# Designing a minibinder for a Plasmodium HORMA domain protein

A tyrosine on one of the target's helices rests against the binder's second helix, in a broad site that also takes in several loops and strands. The target is a putative HORMA domain protein from Plasmodium vinckei, possibly just one domain of it, and the binder has 92 residues. All structures and binding effects here are computed predictions, not experimental findings.

Target sequence: METYLYEFIEAFTHLMLYIMNIYSSEYFEKKRKFNTLVWHCVNNQIEVYIQQALNPIKKFILDKSLYKYRLIFKNLKDQVLKIYTIEFEQFYKTHSTEISYSSIENFVWDFFTYAEMCLTEPNNIGNKKITHFSFSIHAFVEMTPILRYIF

Starting binder: DPIRFVERDYSVDEEDQKEVDKAYDEASKLFDSDDDFLAFQLKTQAANRVIEEGEEEDPDSGKIYRRVPINLGPTALFEALKNLVAEKKAQQ

Predicted complex (target, then binder):
């Protein structure tokens, strides 16, 4: 389960970087993931950068504490252009370690279907004159009761 | 329903975007290849990463999350690009 969620977050991140044209489309190839073809970055420098950025996410997934994963796209003057958020909180509240794998697979399938239909066209960005974006990753994790008692 | 995808769009100042585009285009010409320019950008963004945790309150439930910024620094990249161009001009 945790490996599947991490692989989804990784694929989601690569796809959004492609859709938002953060890196040139020549650095991306369609790869088979989740029973579909998704754009994945194949430039080694970018792959290493993304893997290093996502490393803390692995721990939050293993701890079942990753409640939101947020990609924030900004121009180089720090003005926010677009925010994408994946929310997991209801999943963790309503499911145990015995959770149906199929419900997660259905969400992942529906997401990539939606992305192919609605998000893969660059002209769907609200301002077509905006170029040269960067991105930030925010994780939102549950505060543990121990941390609250210390402070 | 148990996992959700949410998106929000924002608008930006068009004059600020023109300044960004100019600085980026001028800086790109200082590199021999697109890969060298990419390496500079990734190195600059990695070097300017600031990891400052915070708290965010969900306005509907009042629940407080620990917010963990993982990669930051697009403003630092813009200033680095401008500085690079200025340094090369001063060397001429």

Each candidate carries substitutions in the binder and is compared with the reference, the best design so far.

## 1. Ile3Leu/Gln17Met

What happens when two binder contacts are changed together? Ile3, near the N-terminus, packs against target Phe88, Ile104 and Phe107. Gln17, in helix 1, touches target Ile130 and hydrogen-bonds to the Thr131 backbone.

The pair is predicted to be tolerated, and the starting design remains the reference. Leu3 keeps both phenylalanines, while Met17 trades the hydrogen bond for packing on target Asn75, Thr131 and Phe133. Gains and losses may cancel.

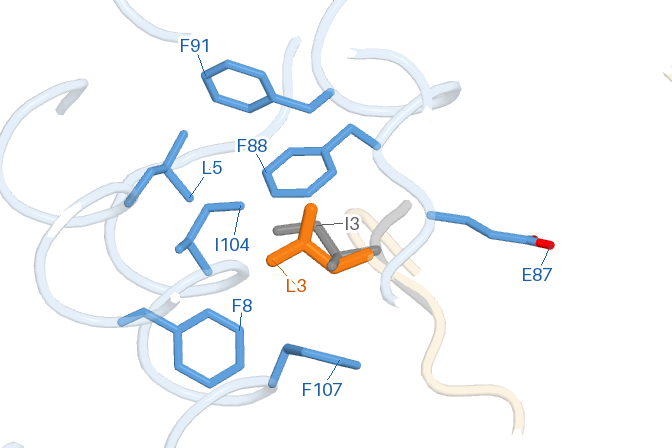
Ile3Leu near target Phe88, Ile104 and Phe107, with the old side chain gray, the new one orange and target residues blue. Each close-up shows one of several predicted models, with close polar atoms joined by dashes; only those that persist from model to model count as bonds in the text.

## 2. Pro2Ala/Asp9Glu

Binder Pro2 packs on target Phe91 and shares a backbone hydrogen bond with it, while Asp9 in strand 1 forms a salt bridge with target Lys82. How do a smaller residue and a longer acid fare?

The score is essentially level, so neither is kept. Ala2 retains both Phe91 interactions. Glu9 preserves the salt bridge and also reaches target Ile125 and the Gly126 backbone, without evident benefit.

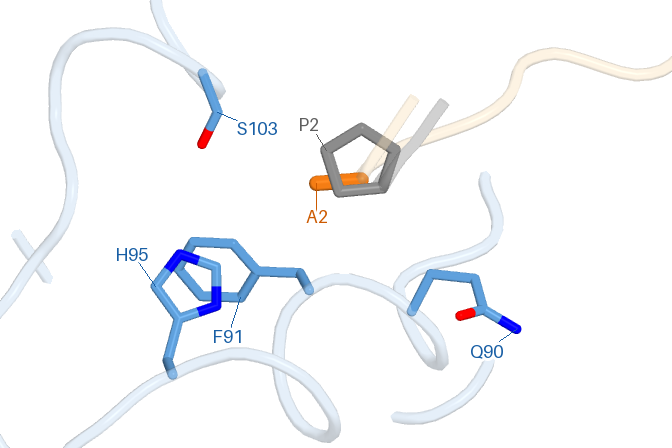
Pro2Ala beside target Gln90 and Phe91.

## 3. Pro2Leu/Thr75Glu

Binder Pro2 lies against target Phe91, and Thr75 in helix 3 only grazes target Leu76 and Asp78. What follows if both grow?

The modelled interface improves, and this candidate becomes the reference. Leu2 makes the same Phe91 contacts, while Glu75 sits near target Asp78, a normally unfavorable pairing of like charges. These contacts do not explain the gain, and neither substitution can take the credit alone.

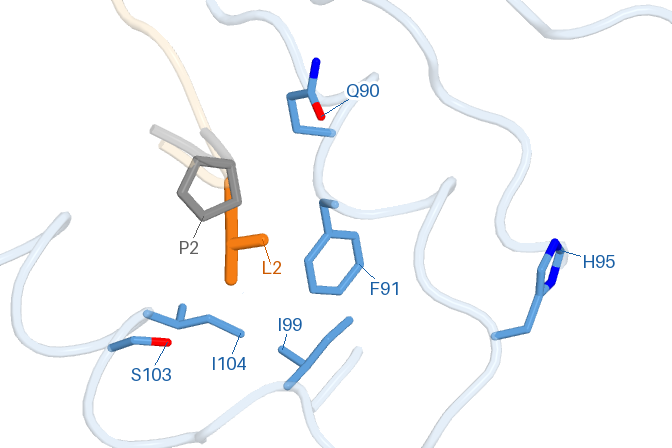
Pro2Leu among target Phe91, Ile99 and Ile104.

## 4. Tyr65His/Arg67Pro

How does binder strand 3 respond to histidine and proline? In the reference, Tyr65 packs on target Tyr67, Val141 and Glu142, and Arg67 on target Phe140.

This is a poorer predicted binder and is set aside. His65 touches only Phe140, Pro67 has no stable contact, and binder Asn71 loses a backbone hydrogen bond to target Ile137. Proline lacks an amide hydrogen and may distort this stretch of strand, although the histidine could contribute.

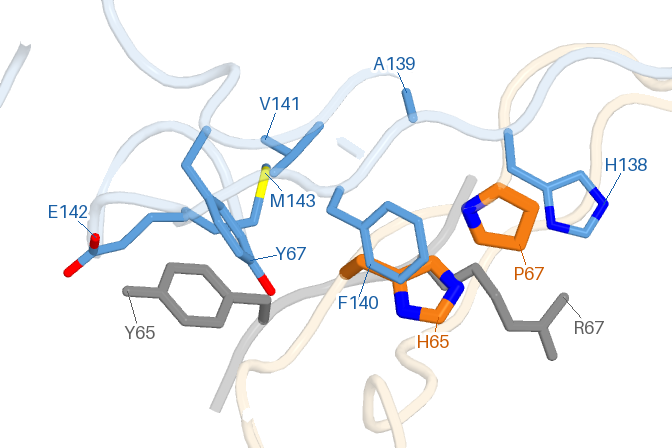
Tyr65His/Arg67Pro near target Tyr67, Phe140 and Val141.

## 5. Val20Ile/Pro74Ala

Binder Val20 in helix 1 touches target Leu76 and Lys77, and Pro74 in helix 3 touches target Lys74. What comes of enlarging one and shrinking the other?

The candidate is superior by the score, and both substitutions carry forward. Ile20 adds target Asn75 to its contacts, and Ala74 packs on Leu76. Nonpolar side chains from two helices may enclose that loop leucine more snugly, but their separate effects are unknown.

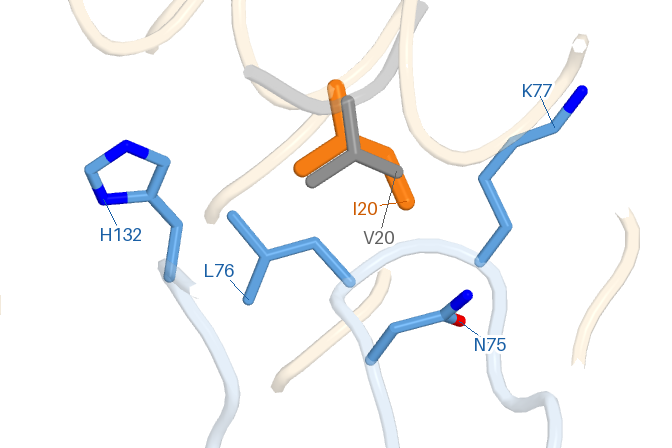
Val20Ile against target Asn75, Leu76 and Lys77.

## 6. Tyr10Val/Leu81Gly

Binder Tyr10, just beyond strand 1, covers target Val80, Leu81 and Ile83, with a backbone hydrogen bond to Leu81. The binder's own Leu81, in helix 3, brushes target Leu76. What does trimming both do?

The modelled interface deteriorates sharply, and the reference stands. Val10 keeps the backbone bond but no longer reaches Ile83, and Gly81 makes no lasting contact. Lost hydrophobic coverage is one plausible cause. Glycine could also destabilize the helix and the binder's core.

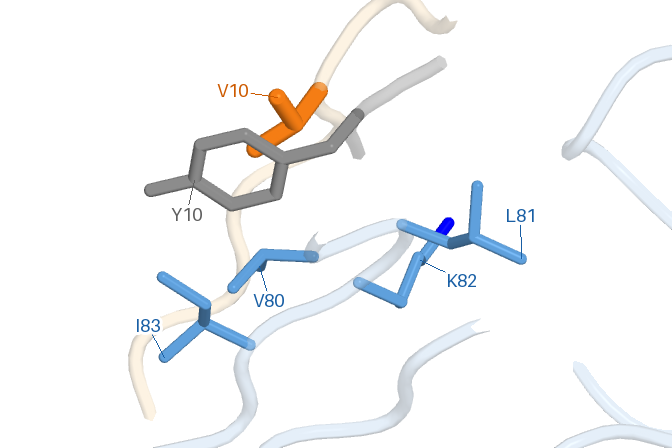
Tyr10Val beside target Val80, Leu81 and Ile83.

## 7. Ile20Asn

Binder Ile20 packs along target Asn75, Leu76 and Lys77. How does a polar side chain of similar size compare?

Asparagine is predicted to be damaging, so isoleucine stays. Asn20 hydrogen-bonds to the Leu76 backbone but loses Lys77, and binder Val12 and Asp13 lose their contacts with target Gln79. This lone substitution suggests that nonpolar packing is worth more here than an added hydrogen bond.

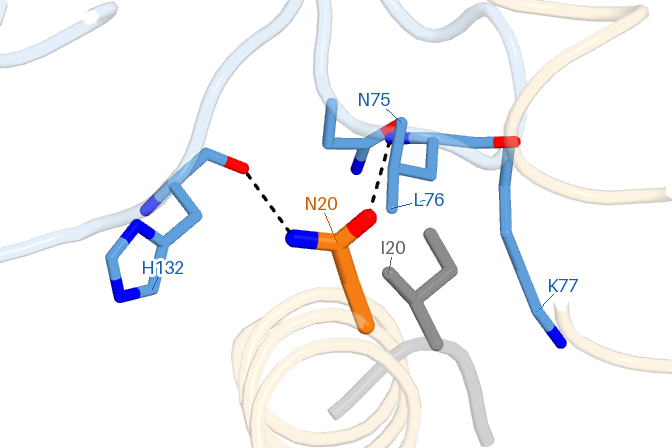
Ile20Asn near target Asn75, Leu76 and Lys77.

## 8. Lys63Glu/Glu75Ser

What if one charge is reversed and another removed? Binder Lys63 in strand 3 forms salt bridges with target Glu89 and Glu142, while Glu75 lies against the like-charged target Asp78.

Predicted binding barely moves, and the reference is retained. Glu63 finds a new partner in target Lys93, and Ser75 hydrogen-bonds to Asp78. With both acids and bases nearby, position 63 can apparently carry either charge.

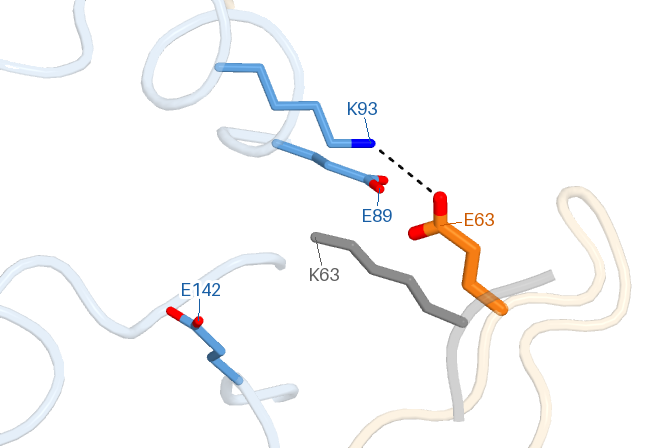
Lys63Glu among target Glu89, Lys93 and Glu142.

## 9. Arg8Glu/Ile70Val

Binder Arg8 in strand 1 pairs through its backbone with target Ile83. Ile70 in strand 3 does likewise with target Ile137, and packs on that residue and Pro56. How much do their side chains matter?

The changes are predicted to be tolerated, but are not adopted. Both backbone pairings survive, and Val70 keeps Pro56 while losing its packing on Ile137. Main-chain bonds probably do much of the work at these positions.

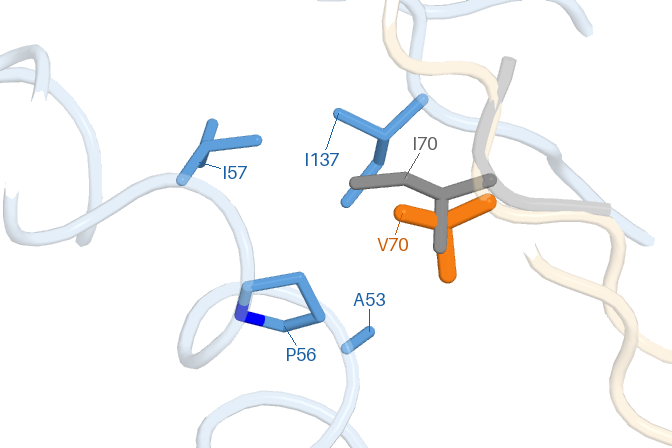
Ile70Val near target Pro56, Ile57 and Ile137.

## 10. Arg4Tyr/Ala74Ile

Binder Arg4 in strand 1 holds target Glu87 through a salt bridge and a backbone bond, and Ala74 touches target Leu76. What is the effect of an aromatic ring at one and more bulk at the other?

The score is much the same, leaving the reference in place. Tyr4 keeps only the backbone bond, while Ile74 adds target Lys74, Ser134 and Phe135. Extra packing may offset the lost salt bridge, or both may matter little.

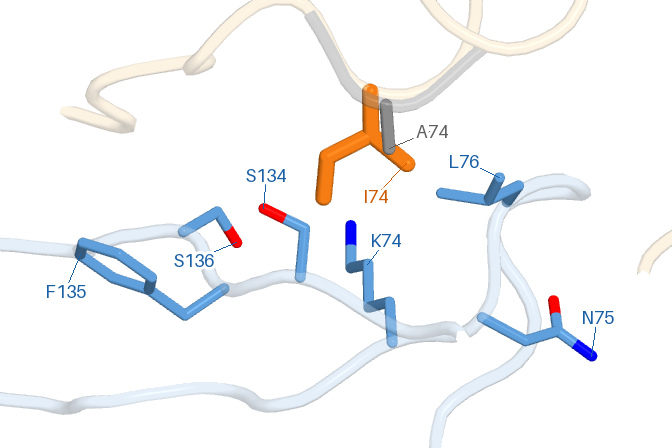
Ala74Ile among target Lys74, Leu76, Ser134 and Phe135.

## 11. Asp21Ser

Binder Asp21 in helix 1 rests against target His132. How does a small, neutral side chain do there?

The modelled interface is comparable, and aspartate stays. Ser21 hydrogen-bonds to target Thr131 instead, suggesting that this loop accepts a small polar neighbor with or without a charge.

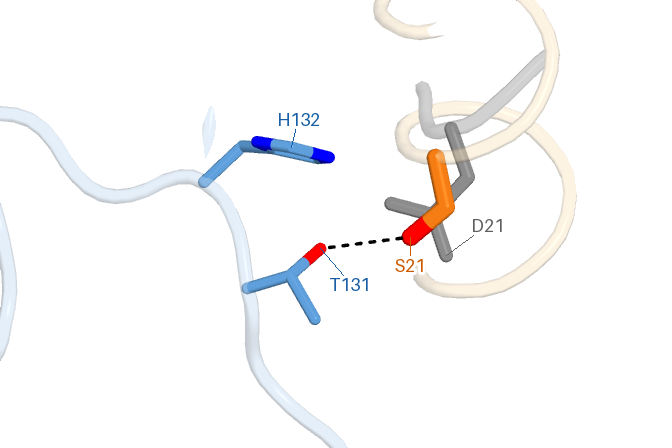
Asp21Ser beside target Thr131 and His132.

## 12. Arg8His/Leu72Gln

Binder Arg8 shares a backbone bond with target Ile83, and Leu72, in the loop after strand 3, packs on target Tyr49, Ala53 and Phe135. What happens with histidine and glutamine in their places?

The candidate is an equivalent predicted binder and is not carried forward. His8 preserves the backbone bond. Gln72 loses Ala53 but keeps Phe135 and hydrogen-bonds to Tyr49, which may compensate for its weaker hydrophobic character.

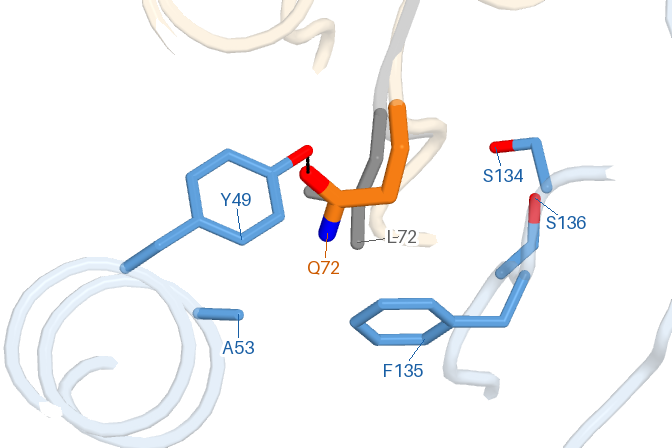
Leu72Gln near target Tyr49, Ala53 and Phe135.

## 13. Asn71Tyr

In the reference, binder Asn71 in strand 3 only skims target Lys74 and Ser136. What does a large ring do here?

Tyrosine is predicted to be neutral, so the reference is unchanged. Tyr71 grazes the same residues and target His138, apparently finding no pocket to fill.

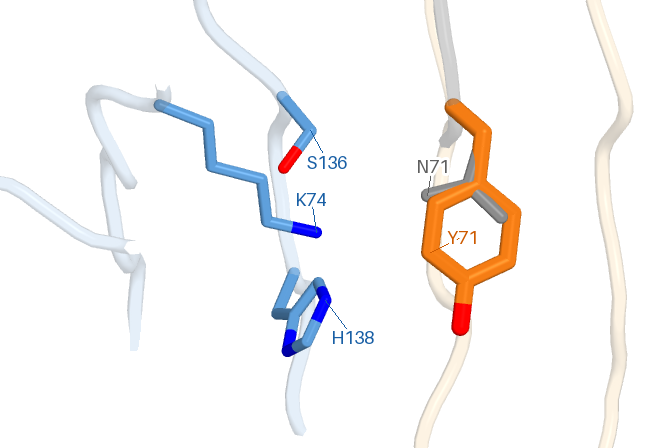
Asn71Tyr near target Lys74, Ser136 and His138.

## 14. Leu2Pro/Ile20Val

What if two positions return to their starting residues? Binder Leu2 now packs on target Phe91, Thr94 and Ile99, and Ile20 on target Asn75, Leu76 and Lys77.

The two designs are about even by the score, and leucine and isoleucine remain. Pro2 keeps its backbone bond to Phe91 and touches Ser103, while Val20 still covers Leu76 and Lys77. Neither larger residue seems essential, which cautions against crediting them with the earlier gains.

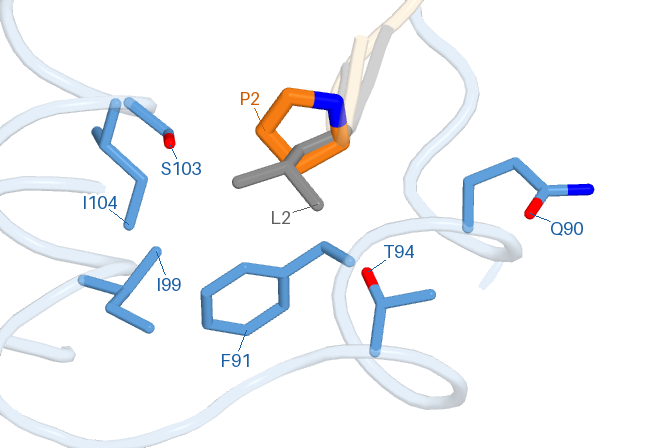
Leu2Pro near target Phe91, Thr94, Ile99 and Ser103.

## 15. Pro69Ser

Binder Pro69 sits within strand 3 and packs on target His138. How does serine compare?

The substitution is predicted to be advantageous and gives a new reference. Ser69 hydrogen-bonds to His138, and binder Glu56 regains contact with target Phe140. The gain belongs to this single change, and may reflect the new bond, a more regular strand without proline, or both.

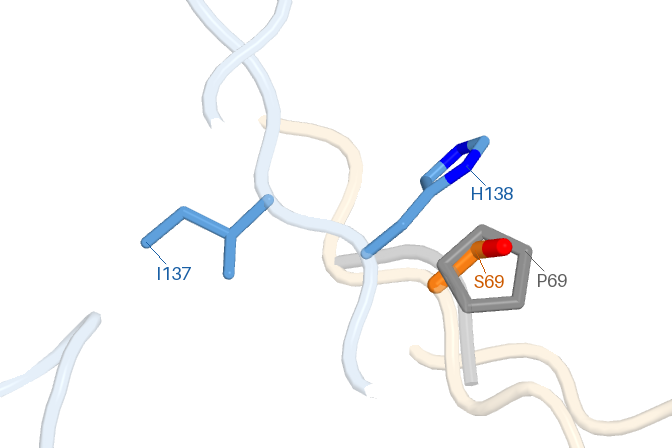
Pro69Ser beside target Ile137 and His138.

## 16. Tyr65Ser

Binder Tyr65 now packs on target Tyr67, Lys68, Glu89 and Phe140, and hydrogen-bonds to Glu89. What follows from removing its ring?

Serine is predicted to be tolerated, though the reference keeps tyrosine. Ser65 contacts only target Tyr67, through packing and a hydrogen bond. The ring thus seems dispensable, which hints that proline was the greater problem in Tyr65His/Arg67Pro.

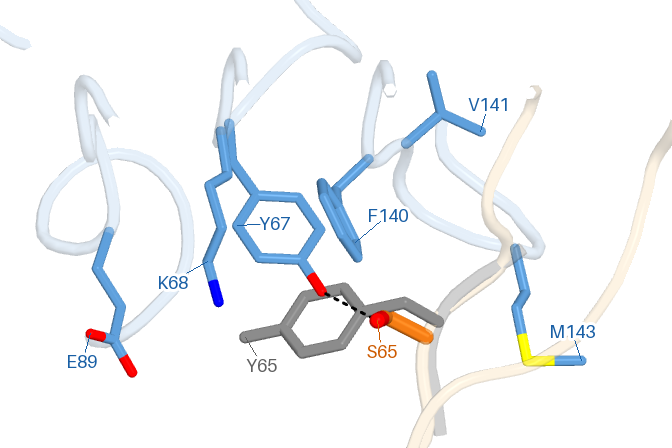
Tyr65Ser near target Tyr67, Lys68, Glu89 and Phe140.

## The resulting design

The best design is candidate 15, carrying Pro2Leu/Val20Ile/Pro69Ser/Pro74Ala/Thr75Glu. It is a far better predicted binder than the start, and its interface is modelled with confidence.

Final binder: DLIRFVERDYSVDEEDQKEIDKAYDEASKLFDSDDDFLAFQLKTQAANRVIEEGEEEDPDSGKIYRRVSINLGAEALFEALKNLVAEKKAQQ

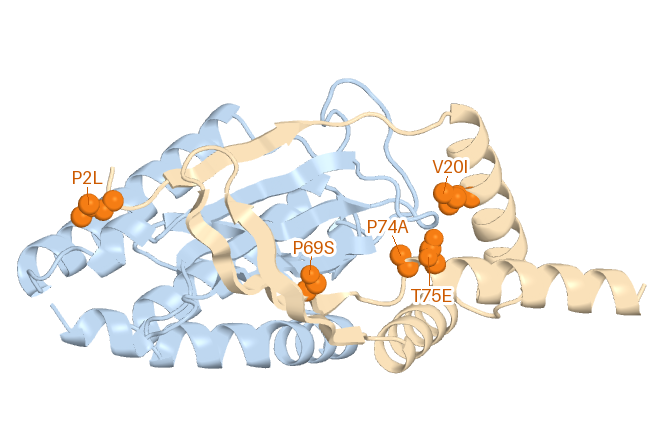
The final complex, with the target pale blue, the binder pale orange and side chains that differ from the start as orange spheres.

## What the target wants

The predictions favor a binder that pairs with two target strands. Binder residues 2, 4, 6, 8 and 10 make backbone bonds along target Leu81 to Phe91, and residues 66, 68 and 70 along Ile137 to Val141. Side chains can vary at positions 2, 4 and 8. Within strand 3, serine is favored over proline at 69, facing target His138, and proline at 67 is best avoided.

Nonpolar side chains supply much of the modelled packing. Binder Ile3 and Phe5 meet the aromatic patch around target Phe107, and Leu38 and Leu42 lie near target Tyr23 and Ile46, though only position 3 is varied here. At position 20, against target Leu76 and Lys77, the predictions favor isoleucine or valine over asparagine. They also favor retaining binder Tyr10 and Leu81, since shrinking both is severely damaging.

Binder acids at 7 and 9 complement target Lys82, and those at 16 and 19 complement Lys77. Positions 21, 63, 65, 71 and 75 appear more permissive, and extra contacts alone do not reliably improve predicted binding.